The target is a protein from the Parcubacteria group that contains a Cas2-like domain of the kind found at the center of PaaX-like transcriptional repressors. The sequence used may be only one domain of it.

Target sequence: MRKRIIYEPTLSDAALLILGGVSKIFIESFWPHPYYHTFCEHANKRSFRNAIDRLRSRDLIVGERQKGGRVAFSLTKRGQKLADRIFLKLKLAKAKKWDGKWRLLIFDIPERIRARRDFFRKELQDFGFYQLQKSVWAYPYPLPKDFFDLWSDFNLDNHLVAIESAKITEDENLRNFFSL

The site combines helices, a short strand and loops. It offers aliphatic side chains such as Leu11, Ile18 and Leu90, aromatic ones such as Trp31, Tyr35, Phe39, Phe48 and Phe87, and charged ones such as Lys45, Asp84 and Lys94. The binder is a 69-residue miniprotein.

Starting binder sequence: QNEVADLFFDFAQALKNGNYEEALKILKALAEQVGNEDIKELFKPAIDYLEEKIDDDDDDDDSIFDFDR

The predicted pose of the binder on its target:
């Protein structure tokens, strides 16, 4: 029996959320000097350093070396957009009381962006939607305006129809998926 | 009922609202709840930033002048 997986931030997600809320983070001893290997062992875990390096390589954050070995990290414009999307996933994942209504999205991927179909399907799954049919996705809670604003950046707001319904026939799997 | 996810949302919301003292309180609570040590290491510089931000705002007279509109 399939159950909804509650979104949980990764290390990269947490870094983007924190940087999205503060202008800069100054990290002492994060930046290893190649010659002084033992310095890195005291300051940072390898997983954290690897996550930061990956965010930098993807142009999501920028680091400015400071005097004394510190690095100041901040979000790029692309990083801020991703941080906003992660915030929205957390907002939708917050526990809510069900009002007994369903929100349906009819999501028709246009031919010009067909190659990104798997990306959008994965995003809807990450937001916690249940796929009723190939193009039909269900959610039990109200959808905020900033959820719909997300899709305008992908030029998809004209290909997304939202319907609120008091009833869906044969909804046993759907209610079980959301524990309703 | 993922307390960590709820705390992350509340933290981000407090930051968005400019409630830095509330954001700091939540971030410290996150440090107690998070089982991933790599995420805890991220919290240390964020706590330092927020404490500096709060101290700067408390020492400034700007809040008095903001009421002079």

All structures are models, and every statement about binding rests on a prediction, not a measurement. Each design is made from and compared with the baseline, the best design so far. The first baseline is the starting binder, which has no reliable placement on the target.

## Design 1: positions 6 and 10

In the binder's first helix, aspartate 6 changes to valine and aspartate 10 to serine. Neither aspartate has assignable contacts. The predicted effect is negative. Two negative charges are removed, but the binder's placement remains uncertain, so contacts cannot explain the decline.

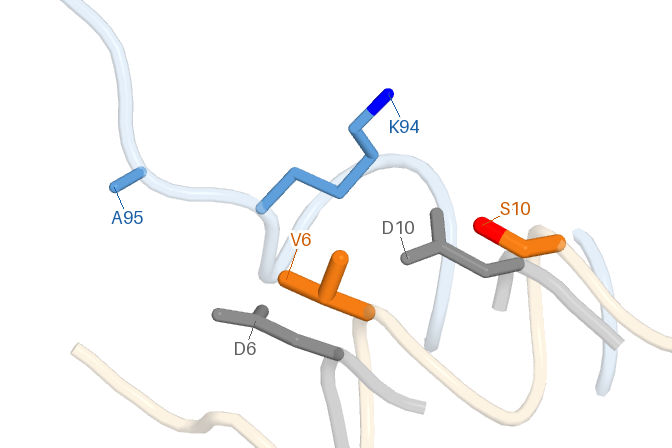
Aspartate 6 to valine and aspartate 10 to serine near target Lys94 and Ala95, with old side chains in gray, new ones in orange and target residues in blue. Each close-up shows one of several predicted models, with close polar atoms joined by dashes; the text goes by what most predictions agree on, which may be fewer bonds.

## Design 2: positions 8 and 16

Phenylalanine 8 changes to isoleucine and lysine 16 to arginine, both in the first helix and both without known partners. The predicted effect is neutral, and neither change is kept. Contacts can nevertheless be assigned: Arg16 forms a salt bridge with target Asp84 and lies against target Phe87, while Ile8 only grazes target Pro9, Leu17 and Leu90. The smaller side chain at position 8 may offset a gain from the arginine.

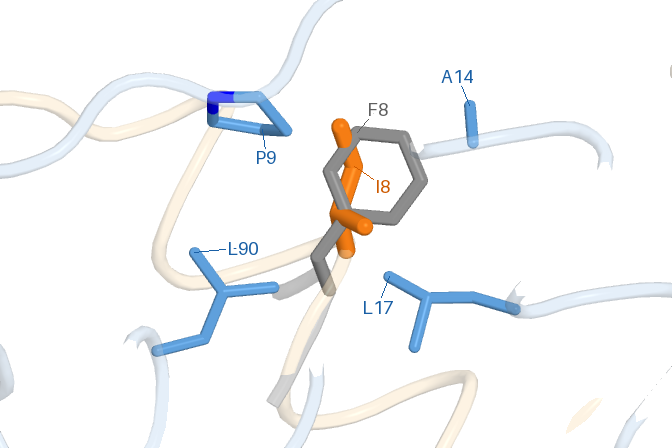
Phenylalanine 8 to isoleucine, with target Pro9, Ala14, Leu17 and Leu90.

## Design 3: positions 9 and 49

Phenylalanine 9 in the first helix changes to alanine, and tyrosine 49 in the third to lysine. The baseline defines no contacts for either ring. The pair is computed to be unfavorable. No dependable pose emerges, and although losing two aromatic surfaces could matter, the model does not show how.

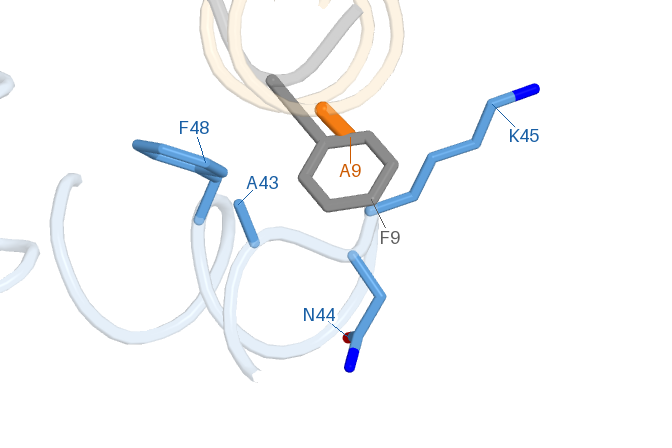
Phenylalanine 9 to alanine, with target Ala43, Asn44, Lys45 and Phe48.

## Design 4: positions 37 and 50

Glutamate 37 changes to asparagine and leucine 50 to proline, at third-helix positions with no established contacts. The predicted effect is negative, and the binder still lacks a settled position. Proline cannot donate a backbone hydrogen bond and may disturb the helix, though its effect is not tested alone.

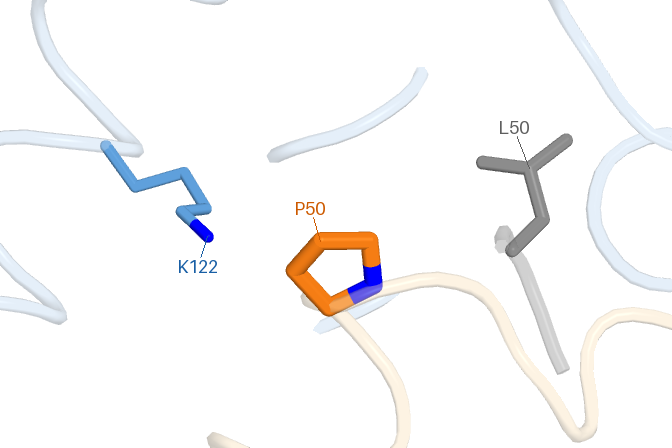
Leucine 50 to proline, with target Lys122.

## Design 5: positions 8 and 9

Two neighbors without defined partners are replaced: phenylalanine 8 to tryptophan and phenylalanine 9 to isoleucine. The outcome is computed to be essentially unchanged, and the baseline stands. Exchanging these hydrophobic side chains for others leaves the pose unresolved.

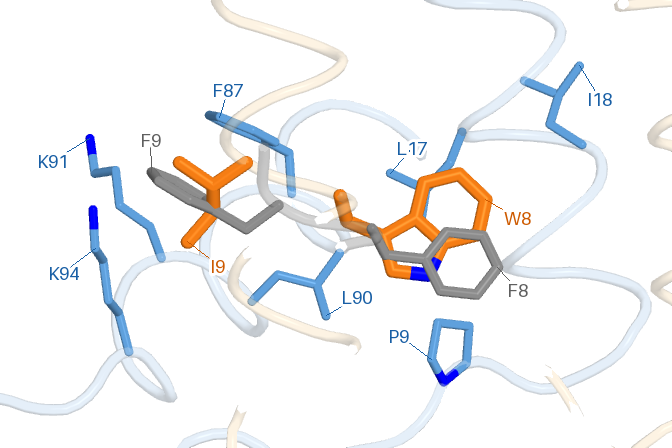
Phenylalanine 8 to tryptophan and phenylalanine 9 to isoleucine, with target Leu17, Ile18, Phe87 and Leu90.

## Design 6: positions 2, 39 and 42

Asparagine 2, near the amino terminus, changes to phenylalanine, while in the third helix isoleucine 39 changes to leucine and leucine 42 to phenylalanine. None has reliable contacts beforehand. Together they have no appreciable predicted effect and are dropped. The extra aromatic surface does not anchor the binder in the model.

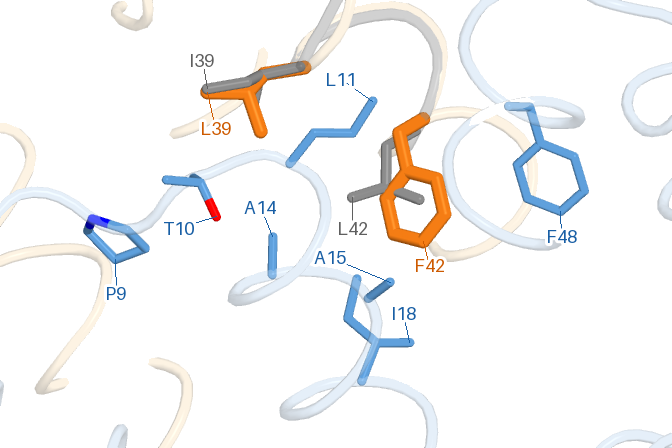
Leucine 42 to phenylalanine and isoleucine 39 to leucine, with target Leu11, Ala14, Ala15, Ile18 and Phe48.

## Design 7: positions 11 and 15

Phenylalanine 11 changes to tyrosine and leucine 15 to glycine, one turn apart in the first helix, where contacts are still undetermined. This design is computed to be unfavorable, again without a trustworthy pose. Glycine removes a hydrophobic side chain and tends to loosen helices, which is one possible cause.

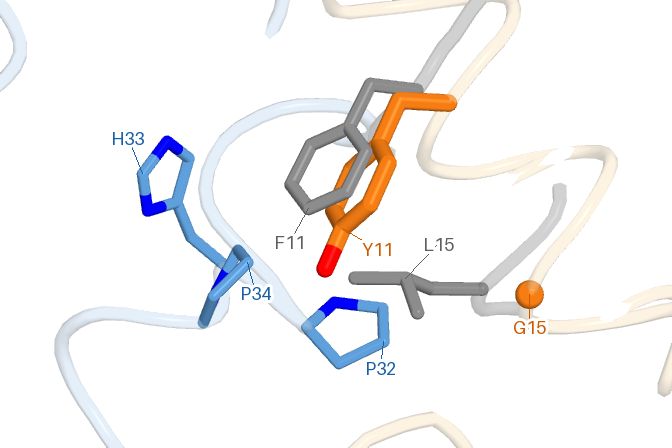
Phenylalanine 11 to tyrosine and leucine 15 to glycine, with target Pro32, His33 and Pro34.

## Design 8: positions 9, 45 and 49

Phenylalanine 9 changes to isoleucine, and in the third helix proline 45 and tyrosine 49 each change to tryptophan. No partners are known for the original residues. The predicted effect of the three is negative. With the placement still in doubt, no contact accounts for the result.

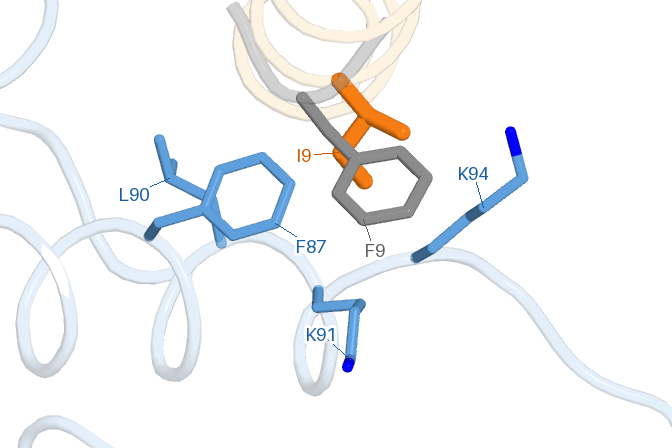
Phenylalanine 9 to isoleucine, with target Phe87, Leu90, Lys91 and Lys94.

## Design 9: positions 9 and 16

Phenylalanine 9 changes to tyrosine and lysine 16 to arginine, on the same face of the first helix. Neither has assigned contacts in the baseline. The combination is computed to be favorable and becomes the new baseline.

Tyr9 rests against target Phe87, Leu90, Lys91 and Lys94. Arg16 again pairs with target Asp84 and lies on Phe87. Tyrosine plausibly suits a patch where hydrophobic groups meet lysines, since it combines a ring with a polar tip. Arginine's flat, charged end can both bind a carboxylate and cover a ring. Design 2 shares the arginine without a gain but also alters position 8, so the credit cannot be divided.

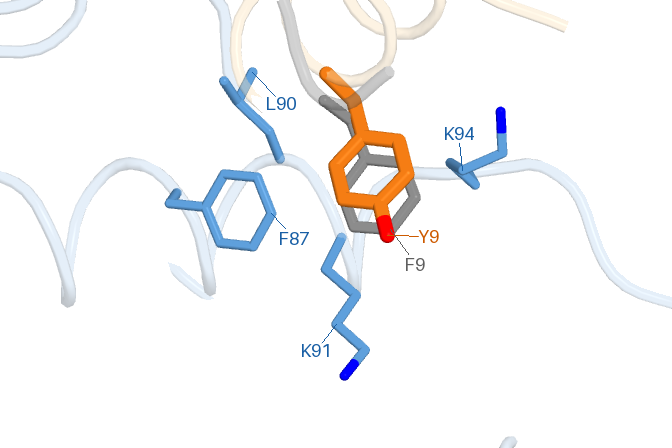
Phenylalanine 9 to tyrosine, with target Phe87, Leu90, Lys91 and Lys94.

## Design 10: positions 41, 68 and 69

Glutamate 41 changes to isoleucine, aspartate 68 to leucine and arginine 69 to asparagine. Glu41, in the third helix, forms a salt bridge with target Lys45, whereas the two carboxy-terminal residues have no consistent target contacts. The predicted effect is strongly positive, and all three changes are carried forward.

The pose shifts, and Ile41 sits among target Trp31, Tyr36, Ala43 and Phe48. Leu68 and Asn69 find no stable partners. Binder Ala31 now meets target Phe39, binder Glu37 meets target His42, and binder Asp38 hydrogen-bonds to the backbone of target Asn44. Binder Phe11 and Leu42 lose target Ile18 and Leu11, respectively. Filling an aromatic pocket with a nonpolar side chain probably outweighs the lost salt bridge, although no design isolates this change.

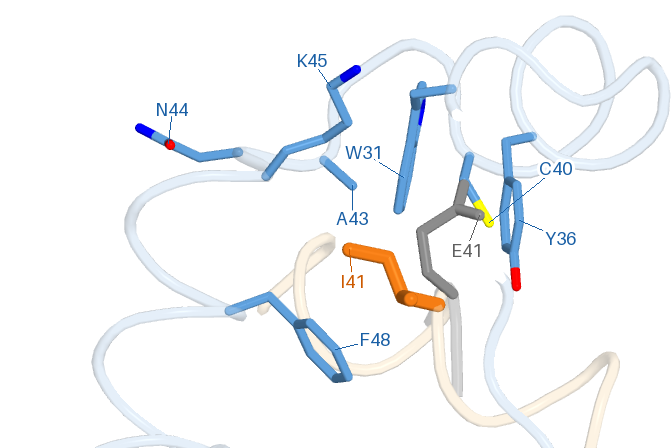
Glutamate 41 to isoleucine, with target Trp31, Tyr36, Ala43, Lys45 and Phe48.

## Design 11: positions 6, 37 and 42

Aspartate 6 changes to tyrosine, glutamate 37 to phenylalanine and leucine 42 to methionine. In the baseline, Asp6 brushes target residues 93 to 95, Glu37 contacts target His42, and Leu42 nestles against target Ala14, Ala15, Ile18 and Phe48. The set is computed to be strongly unfavorable.

Tyr6 lies on target Lys94 and Phe37 retains His42. Met42 keeps Ala15 and Phe48 but trades Ala14 and Ile18 for target Leu11. The pose moves, separating binder Ala31, Asp38 and Ile39 from target Phe39, Asn44 and Ala14, respectively, while some new contacts form elsewhere. Flexible methionine may fit less snugly than branched leucine, but either new ring could also be responsible.

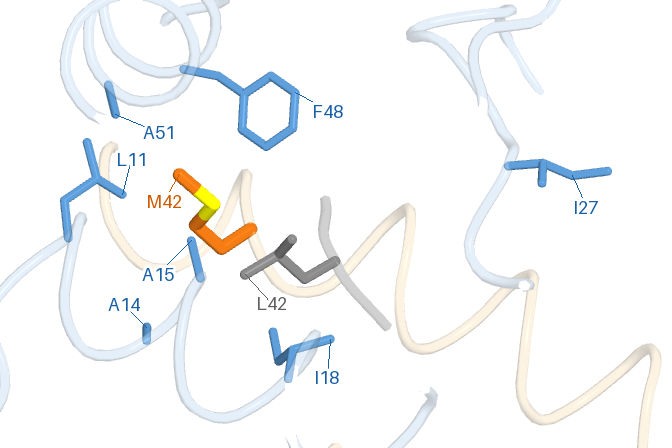
Leucine 42 to methionine, with target Leu11, Ala14, Ala15, Ile18 and Phe48.

## Design 12: positions 19 and 32

Asparagine 19, in a loop, and glutamate 32, in the second helix, each change to arginine. Neither holds a regular contact with the target. The predicted effect is positive, and this design becomes the baseline.

The arginines make no lasting contacts either. Elsewhere, binder Phe11 regains target Ile18, binder Pro45 reaches target Ile27 and binder Ile64 meets target Tyr35. Binder Phe43 leaves target Phe39, and a hydrogen bond from the backbone of binder Lys44 to target Tyr35 is lost. The benefit appears indirect, perhaps through the conformation or charge of this acidic binder.

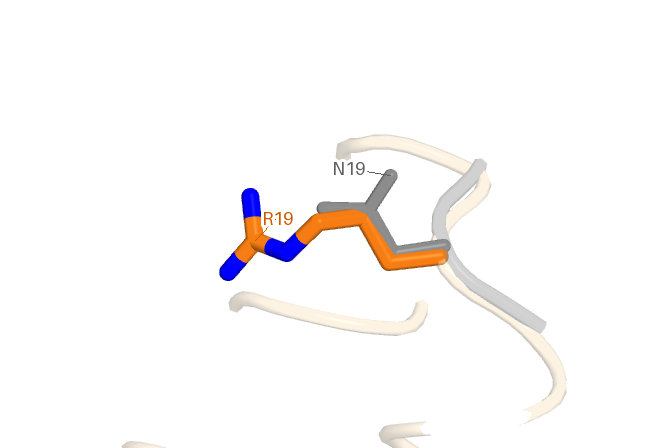
Asparagine 19 to arginine, with no target residue near enough to be drawn.

## Design 13: positions 44 and 45

In the third helix, lysine 44 changes to serine and proline 45 to isoleucine. Lys44 lies along target His33, Tyr35 and Tyr36, and Pro45 against target Ile25 and Ile27. The changes are computed to be unfavorable.

Ser44 has no persistent partner, and Ile45 only skims target Phe48. Despite some new contacts, binder Ala31 and Glu37 lose target Phe39 and His42, and binder Asp38 loses its hydrogen bond to target Asn44. Serine is probably too short to reach the rings that lysine's long chain covers.

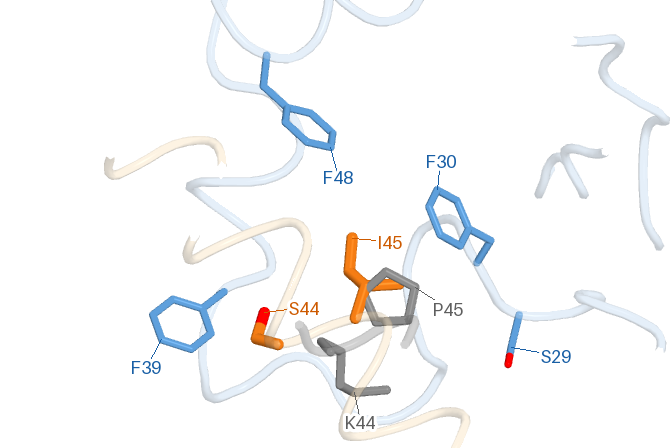
Proline 45 to isoleucine and lysine 44 to serine, with target Ser29, Phe30, Phe39 and Phe48.

## Design 14: positions 6 and 57

Aspartate 6 changes to phenylalanine and aspartate 57 to glycine. Asp6 lightly contacts target Ala93 and Lys94, while Asp57 sits in a loop without a stable partner. Here the predicted effect is negative.

Phe6 lies against Lys94, and Gly57 makes no regular contact. A hydrogen bond from the backbone of binder Lys40 to target Tyr35 disappears, as does the contact of binder Leu68 with target Phe39. All three designs replacing Asp6 fare worse, possibly because an acid suits the nearby lysine, but each includes other changes.

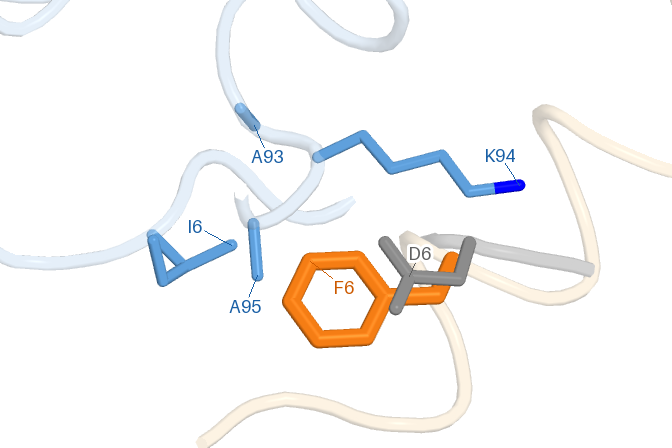
Aspartate 6 to phenylalanine, with target Ile6, Ala93, Lys94 and Ala95.

## Design 15: positions 20 and 45

Tyrosine 20 changes to leucine and proline 45 to isoleucine. Tyr20, in the second helix, has no consistent target contact, while Pro45 covers target Ile25 and Ile27. This pairing is computed to be unfavorable.

Leu20 stays off the interface, and Ile45 moves onto target Phe48. Some contacts are gained, but binder Ala31, Glu37 and Asp38 suffer the same losses as in design 13. The repetition points to the shared change: proline's compact ring, or its effect on the helix, may help seat this segment.

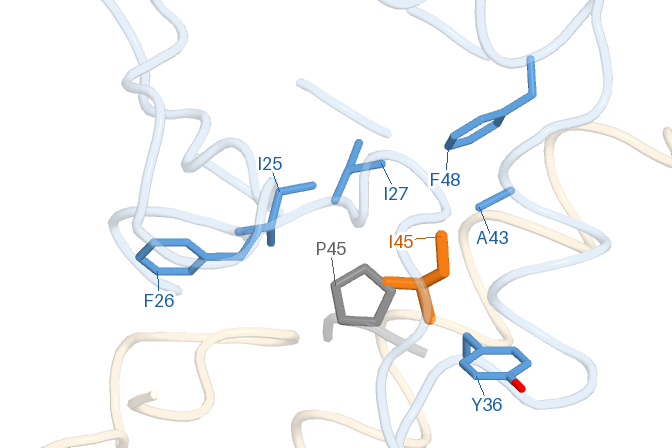
Proline 45 to isoleucine, with target Ile25, Phe26, Ile27 and Phe48.

## Design 16: positions 5, 37 and 67

Alanine 5 changes to valine, glutamate 37 to serine and phenylalanine 67 to isoleucine. Ala5 grazes target Tyr7, Pro9 and Leu90, Glu37 lies against target His42 and Ala43, and Phe67, in the fourth helix, against target Phe39. The predicted effect is negative.

Val5 contacts target Glu8 and Ala93, but Ser37 scarcely reaches the former partners of Glu37, and Ile67 has no stable contact. Binder Ala31 also loses Phe39. Reduced coverage of this ring and of the His42 loop likely outweighs the gains near the target's amino terminus and Ala95.

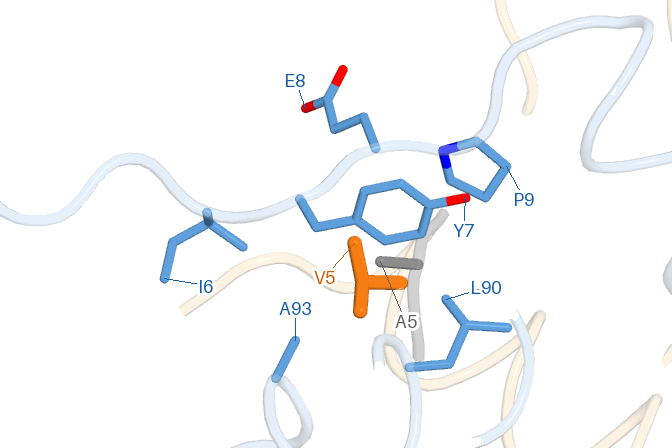
Alanine 5 to valine, with target Tyr7, Glu8, Pro9, Leu90 and Ala93.

## The final design and the target's preferences

Design 12 is the best overall. It is computed to be far more favorable than the start and has a confidently predicted interface. It carries Tyr9 and Arg16 from design 9, Ile41, Leu68 and Asn69 from design 10, and its own Arg19 and Arg32.

Final binder sequence: QNEVADLFYDFAQALRNGRYEEALKILKALARQVGNEDIKILFKPAIDYLEEKIDDDDDDDDSIFDFLN

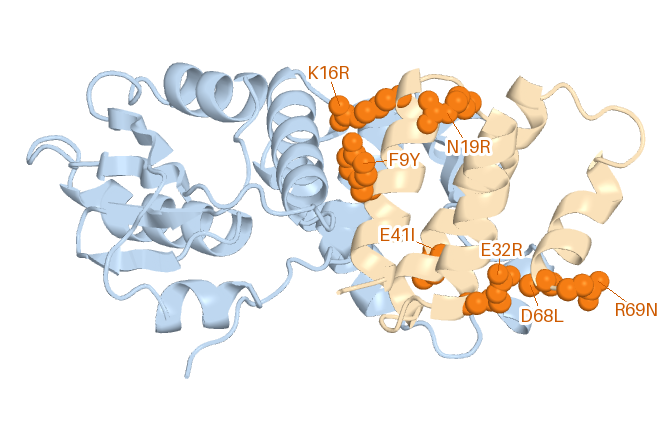
The whole final complex, with the target in pale blue, the binder in pale orange and side chains that differ from the start as orange spheres.

On the binder's first helix, the predictions favor tyrosine at position 9 with arginine at 16, both flanking target Phe87, and the arginine paired with target Asp84. Binder Asp10 adds a salt bridge to target Lys94, while binder Phe8, Phe11 and Leu15 cover the hydrophobic surface from target Pro9 to Val22.

On the third helix, they favor branched hydrophobic residues at 41 and 42, facing target Trp31, Phe48 and Ile18. Lysine at 44 covers target His33, Tyr35 and Tyr36, and proline at 45 meets target Ile25 and Ile27. Binder Glu37 and Asp38 engage the target from His42 to Ser47. In the final model, binder Ile64, Phe67 and Leu68 give nonpolar cover to target Tyr35 and Phe39.

The predictions argue against an acid at position 41, replacing Pro45, shortening the side chains at 37, 44 or 67, and placing glycine or new proline in the contact helices. Adding aromatic bulk at 6 or 37, or methionine at 42, also accompanies poorer results. Because every design combines changes, these preferences are inferences from groups of changes.